The starting design is a 63-residue minibinder that lays two helices against its target, an Activator of Hsp90 ATPase homologue 1/2-like C-terminal domain-containing protein.

Target sequence: MAEFRDSIEIEAPPQAVFEYLTTNEGMTAWMGQYADLDPVPGGRFTVDIAGYPVRGEYLAVEPFRRVVVSWGFAGSDELPAGASRVEFLLTPIAGGTRVDLRHVNLPEPEVRGHEYGWAHFMPRLAIAGAGGDAGPDRWQPLTD

Starting design: NDERRRRLLKYVIRKLGYAIRAFRRYVRAVKKGGAPDEIRETFEVFLRSLREFIKAIREFLAQ

Predicted structure:
């Protein structure tokens, strides 16, 4: 099992950034085309990203500080719904918020694709979270 | 050769790609004998993606 980490700084307070992790409109501003989110522990985490059915649950929702979801793909043998974990840690800093991402329990075949995806989505979160327009999401998965 | 028309066409092609990917995942779930909720979830992604593709075609044709 592998772990991915990334860190960005967003020019907005944690309260504003938190909405991009916990609301349908906030989520699709930076990642995916459809979201149906229930941001409480045990609540539904559902995001459709470029035809992939990302499915899981919120595992922790600590207002303005920390969001943890389980993460996988409905119908996948390699990474089933809820089989991995994504943590967003929000830390107030001068001029904004630092967001630390950890994605753990990734099976080895899923590592490269998720590294590629997060490299695309995290800059979009930085733009959207600061109140900017990240623009149309043109992400496409790696293909073999 | 309208710039707007070209952007709308690229958008249509992208939405078609999403719908095709979602459909392939649905078919894979059915062929594997996946759980009913996995089959339903993949089919729901396909339907949403297909709806977005149809909307994109409508926008392209409306100019």
């Amino acid at each position: 099992m592998a772990e991915f980490r990334d860190s960005i700084e967003i020019e907005a307070p944690p309260q504003a950034v938190f909405e991009y992790l916990t609301t349908n409109e906030g989520m699709t501003a930076w990642m995916g085309q459809y979201a149906d989110l229930d941001p409480v522990p045990g609540g539904r985490f559902t995001v459709d990203i470029a035809g992939y059915p990302v499915r899981g649950e919120y595992l922790a929702v600590e207002p303005f500080r920390r969001v943890v979801v389980s993460w996988g793909f409905a119908g996948s043998d390699e990474l089933p719904a809820g089989a991995s974990r994504v943590e967003f840690l929000l830390t107030p800093i001068a001029g904004g918020t630092r967001v630390d991402l950890r994605h753990v329990n990734l099976p080895e075949p899923e590592v490269r694709g998720h590294e590629y995806g997060w490299a695309h989505f995290m800059p979009r979160l930085a733009i959207a979270g600061a109140g900017g327009d990240a623009g149309p999401d043109r992400w496409q998965p790696l293909t073999d | 050769n309208d710039e707007r028309r070209r952007r709308l066409l690229k958008y249509v092609i992208r939405k078609l790609g999403y719908a095709i990917r979602a459909f392939r995942r649905y078919v894979r779930a059915v062929k594997k004998g996946g759980a009913p909720d996995e089959i339903r979830e993949t089919f729901e992604v396909f339907l949403r993606s297909l709806r977005e593709f149809i909307k994109a075609i409508r926008e392209f044709l409306a100019q």

Along the binder's first helix, Arg14, Tyr18, Arg21, Ala22 and Arg25 meet a target surface formed by Gln33, the stretch from Ala50 to Pro53 and the loop from Asp137 to Pro141. Farther on, Arg28 and Lys32 pair with the target's Glu78 and Asp77. The second helix sets Glu38 against target Gly75 and lays Glu41, Val45 and Arg48 across the target's strands.

All structures and binding outcomes here are computed, and none has been measured. Each design is compared with the best one so far, called the template.

Arg48 to Met has a predicted consequence for complex formation: a large loss. In the starting design, this arginine rests on target Tyr34 and forms a salt bridge with target Asp48, despite the like charge of target Arg55 nearby. Methionine is long but neutral, so it cannot make that bridge. The variant cannot be placed reliably on the target, and its own contacts remain unknown.

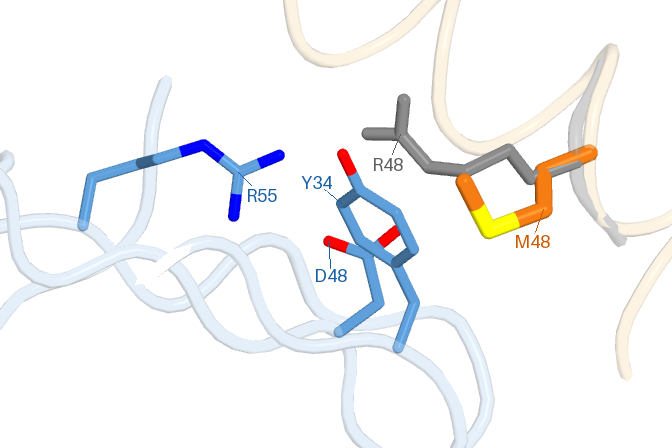
Arg48 to Met, overlaid on the starting pose, with the old side chain gray, the new one orange and target Tyr34, Asp48 and Arg55 blue. Only one of the repeated predictions is pictured each time, with dashes for its possible hydrogen bonds; a bond that most other predictions lack is treated as absent in the text.

The Tyr11 to Asp variant is predicted to bind the target better. Neither residue makes a lasting target contact from this first-helix position, although binder Tyr18 now also leans on target Gln140. An acid may help by tempering a strongly positive helix that lies near target Arg138. This design becomes the template.

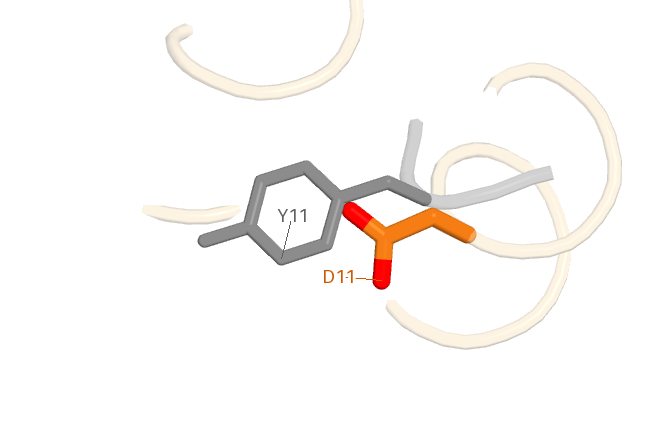
Tyr11 to Asp, with no target residue near enough to be drawn.

Arg25 to Ile is expected to improve binding. Both side chains lie against target Tyr52 and Pro53, and with the replacement binder Thr42 also reaches target Ala74. The tyrosine and proline rings offer a largely nonpolar surface, which plausibly suits a compact hydrocarbon better than a flexible, charged arginine. Ile25 is carried forward with Asp11.

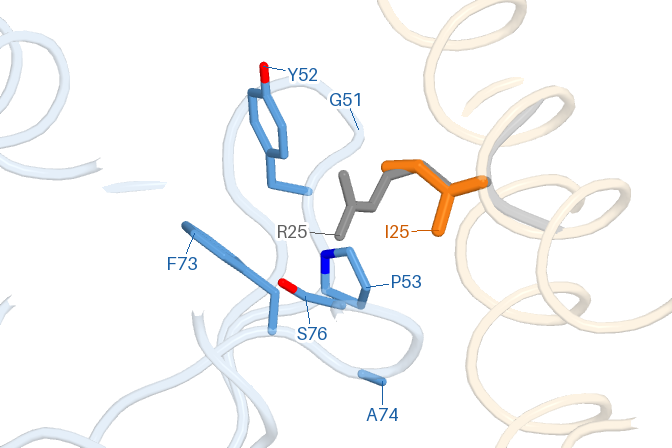
Arg25 to Ile, among target Gly51, Tyr52, Pro53, Phe73, Ala74 and Ser76.

With Lys32 to Thr, the modelled binder underperforms the template. The lysine, at the far end of the first helix, forms a salt bridge with target Asp77 and a hydrogen bond to the backbone of target Gly75. Threonine keeps no regular contact, presumably being too short to reach this loop and lacking the charge to attract it. Lys32 stays.

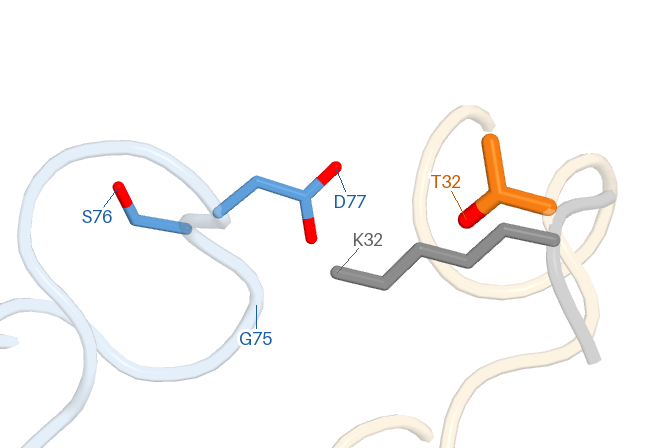
Lys32 to Thr, beside target Gly75, Ser76 and Asp77.

For Ala22 to Thr, the computed effect on complex formation is a large loss. The alanine sits midway along the first helix, directly against target Gly51. Glycine lets a neighbour come right up to the backbone, and such a close fit probably leaves no room for a branched side chain. No dependable bound arrangement emerges for the variant, and alanine is kept.

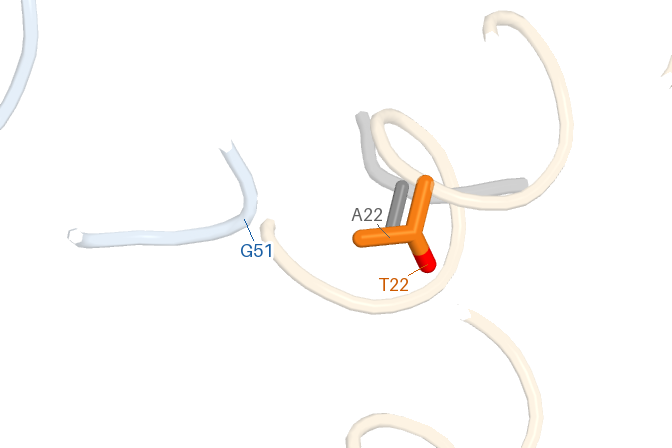
Ala22 to Thr, opposite target Gly51.

The Arg48 to Phe variant binds far worse in the prediction. Its ring retains the contact with target Tyr34 and extends to target Gln33, but the salt bridge to target Asp48 is gone. Aromatic packing appears to be a poor exchange for the charge pair, so the template is unchanged.

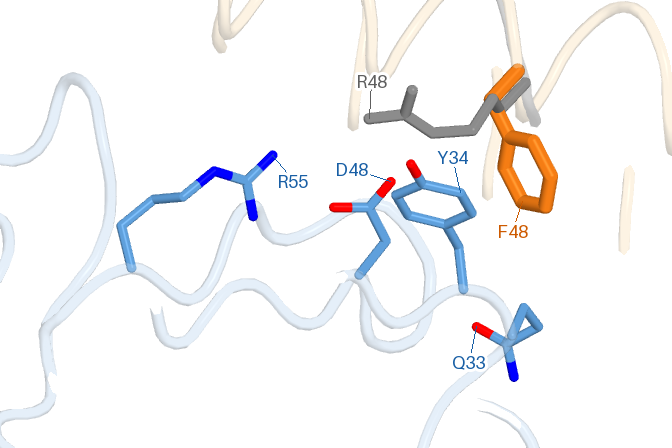
Arg48 to Phe, with target Gln33, Tyr34, Asp48 and Arg55.

Arg14 to Thr greatly improves predicted binding. The arginine presses against target Arg138, bringing like charges together. Threonine keeps the packing without the charge, and a backbone hydrogen bond links it to target Gln140. Its first-helix neighbours also engage this loop: Arg7 gains a backbone hydrogen bond with target Arg138, Lys10 rests on that same residue, and Tyr18 gains a hydrogen bond to the backbone of target Asp137, a bond also seen in the starting design. Relief of repulsion probably lets helix and loop settle together. Thr14 joins the template.

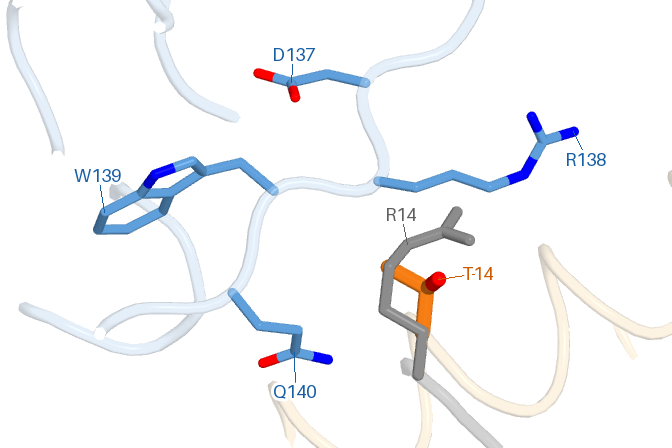
Arg14 to Thr, against target Asp137, Arg138, Trp139 and Gln140.

When Ala22 to Thr is assessed on this new template, the binder falls far short of it in the model. This time threonine is seen against target Gly51, which binder Arg21 now touches too. However, binder Val45 loses target Gly51 and Pro53, and binder Tyr18 loses its bond to target Asp137. The extra bulk seems to act as a wedge that disturbs both helices. Ala22 remains.

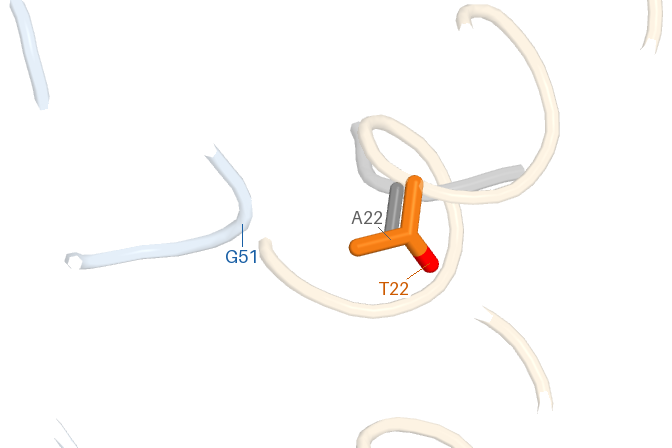
Ala22 to Thr in the Thr14 template, facing target Gly51.

For Arg28 to Lys, the predicted consequence is no real difference. Arginine forms a salt bridge with target Glu78, whereas lysine finds no consistent partner. Either this bridge contributes little, or a positive charge near the acidic loop is enough. The template keeps arginine.

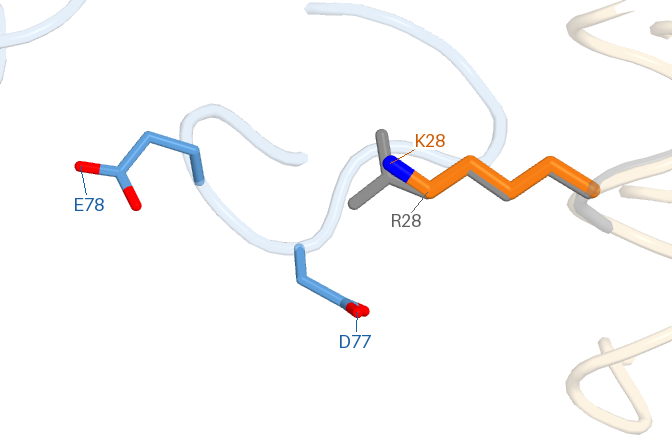
Arg28 to Lys, near target Asp77 and Glu78.

The Thr14 to Ala variant is expected to bind about as well as the template. Alanine preserves both the packing against target Arg138 and the backbone hydrogen bond with target Gln140. This suggests that the earlier gain comes from removing arginine, with little owed to threonine's hydroxyl. Thr14 is retained.

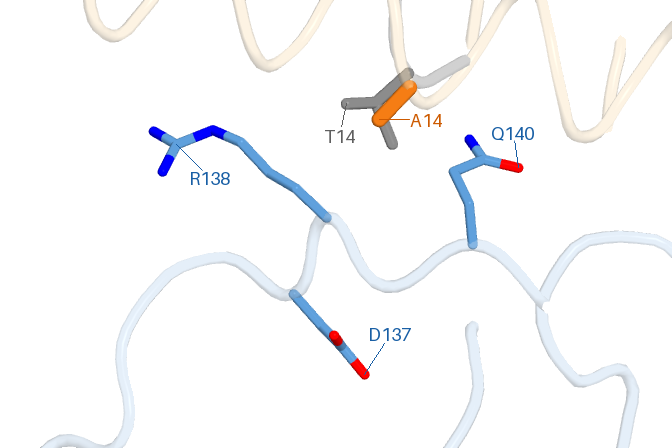
Thr14 to Ala, with target Asp137, Arg138 and Gln140.

Arg48 to Tyr impairs modelled binding. Tyrosine lies on target Gln33 and Tyr34 and hydrogen-bonds to the Gln33 backbone, while binder Arg24 gains a salt bridge with target Asp144. These polar contacts may explain why the setback is milder than with phenylalanine, though the templates differ. They apparently do not make up for the lost bridge to target Asp48, and arginine stays.

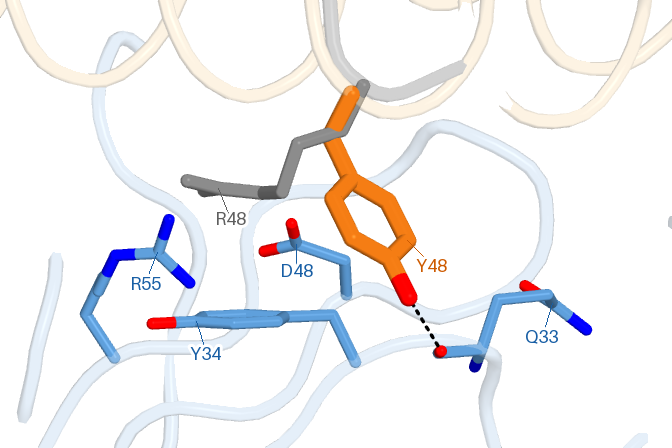
Arg48 to Tyr, beside target Gln33, Tyr34, Asp48 and Arg55.

With Tyr18 to Phe, the binder is computed to perform like the template. Tyrosine nestles among target Gln33, Ala50, Trp139 and Gln140 and hydrogen-bonds to the backbone of target Asp137 and Trp139. Phenylalanine gives up those bonds and the Trp139 contact but keeps the rest. The ring seems to matter more than the hydroxyl, whose bonds may only repay the cost of leaving water. The replacement is not adopted.

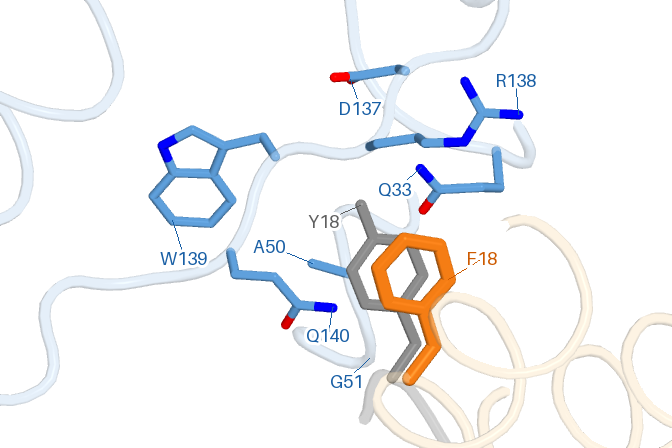
Tyr18 to Phe, among target Gln33, Ala50, Gly51 and Asp137 through Gln140.

Asn1 to Ser leaves predicted complex formation essentially unchanged. This position lies in the loop at the binder's amino terminus, where neither small polar residue stays in touch with the target. Asparagine remains.

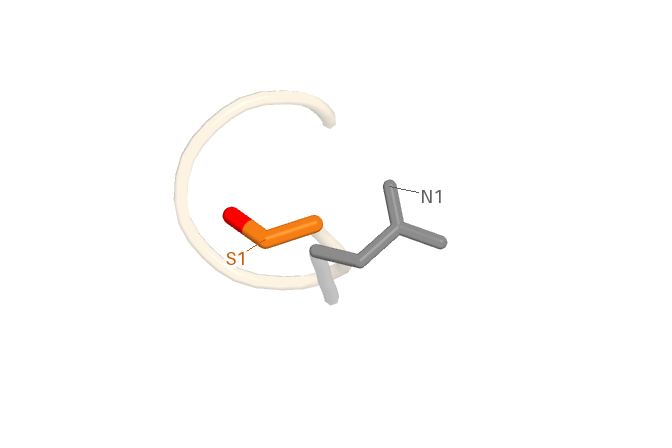
Asn1 to Ser, with no target residue within drawing range.

The Arg21 to Tyr variant is predicted to bind far worse. From the first helix, arginine hydrogen-bonds to the backbone of target Ala50 and to target Gln140 while lying against target Tyr52 and Pro141. Tyrosine keeps that packing but makes neither bond, and binder Tyr18 loses contact with target Gln140. Arginine's branched array of donors probably ties the target's loops to the helix in a way a phenol cannot. Arg21 is kept.

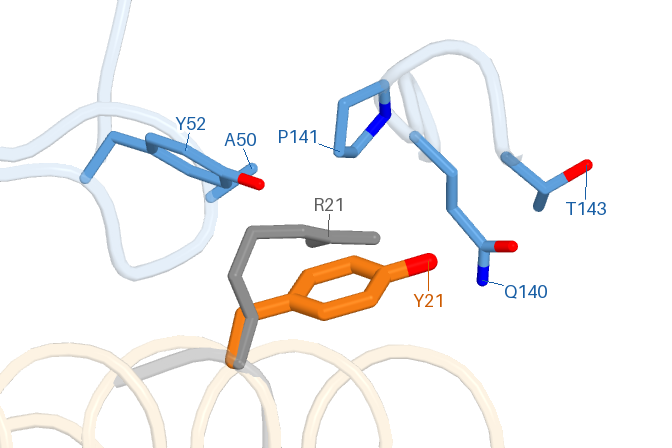
Arg21 to Tyr, with target Ala50, Tyr52, Gln140, Pro141 and Thr143.

Asp11 to Ser is expected to impair binding severely. Although the aspartate has no stable partner when first introduced, in the present template it forms a salt bridge with target Arg138. Serine only grazes that residue and has no charge to offer, which likely accounts for the loss. A position's role can thus change as the rest of the design changes. Asp11 stays.

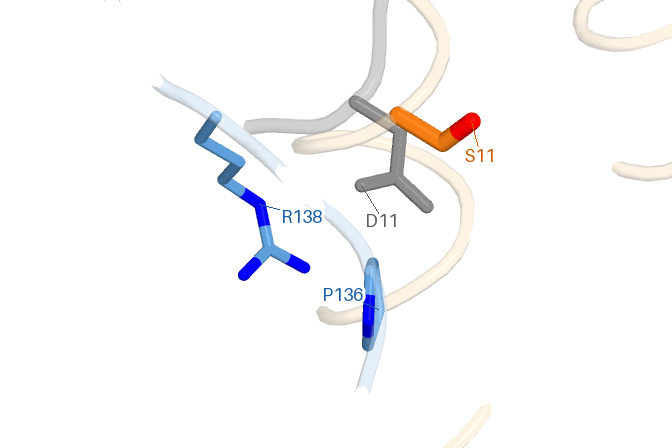
Asp11 to Ser, near target Pro136 and Arg138.

Carrying Lys32 to Phe, the binder trails the template in the prediction. The lysine's links to target Asp77 and Gly75 disappear, the ring finds no lasting contact, and binder Glu38 also parts from target Gly75. Since a small and a large neutral residue both fare worse, charge and hydrogen bonding look more important here than size. Lysine is retained.

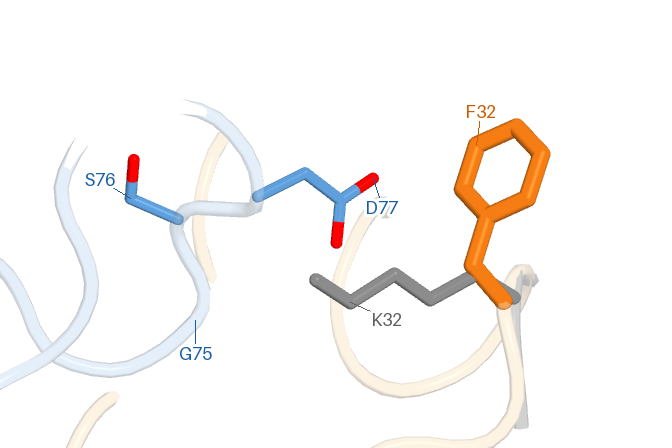
Lys32 to Phe, alongside target Gly75, Ser76 and Asp77.

For Lys10 to Leu, the computed result is no appreciable difference in complex formation. Both residues rest against target Arg138, suggesting that this contact relies on the hydrocarbon part of the side chain, which either can supply. The template keeps Lys10.

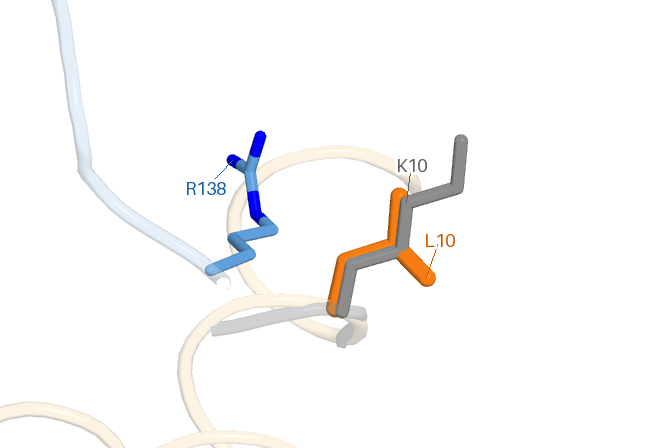
Lys10 to Leu, next to target Arg138.

The Arg48 to Asn variant binds far worse in the model. Asparagine still touches target Tyr34 and even hydrogen-bonds to target Asp48, but binder Tyr18 loses its bond to the backbone of target Asp137. A short, neutral amide appears unable to stand in for arginine's reach and charge, even with the same partners. The replacement is set aside.

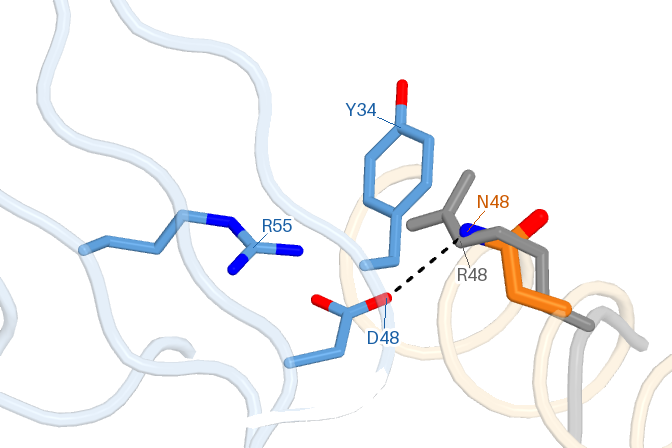
Arg48 to Asn, with target Tyr34, Asp48 and Arg55.

The best design overall combines Tyr11 to Asp, Arg25 to Ile and Arg14 to Thr. It is predicted to bind far better than the starting design, and its interface is modelled with confidence.

Final design: NDERRRRLLKDVITKLGYAIRAFRIYVRAVKKGGAPDEIRETFEVFLRSLREFIKAIREFLAQ

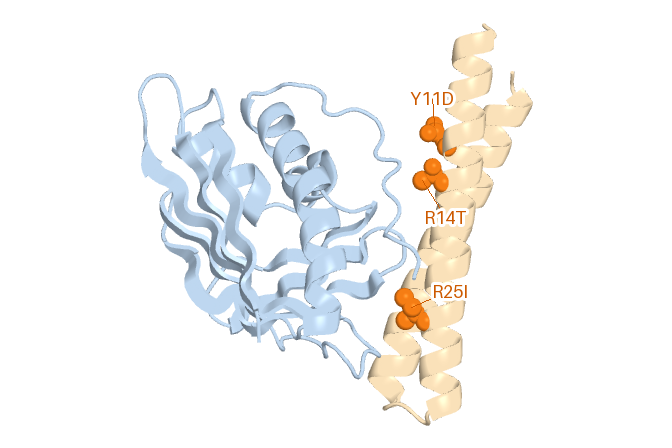
The whole final complex, with the target pale blue, the binder pale orange and the side chains that differ from the start shown as orange spheres.

The predictions favor a binder that matches this target's charges locally. Near target Arg138, they call for an acid at binder position 11 and a small neutral residue, threonine or alanine, at position 14, where arginine is best avoided. Opposite target Asp77 they favor lysine at position 32, and opposite target Asp48 arginine at position 48, where every neutral replacement tried does worse.

In the middle of the first helix, the preference is for an aromatic ring at position 18, with or without a hydroxyl, and a hydrogen-bonding arginine at position 21. Position 22 should stay as small as alanine against target Gly51, while position 25 does better with nonpolar isoleucine on target Tyr52 and Pro53. Binder positions 1, 10 and 28 tolerate the replacements tried, and the second-helix contacts of Glu38, Glu41, Thr42 and Val45 remain untested. The predicted hazards are like charge pressed against target Arg138, bulk against target Gly51, and giving up the salt bridges or hydrogen bonds at binder positions 11, 21, 32 and 48.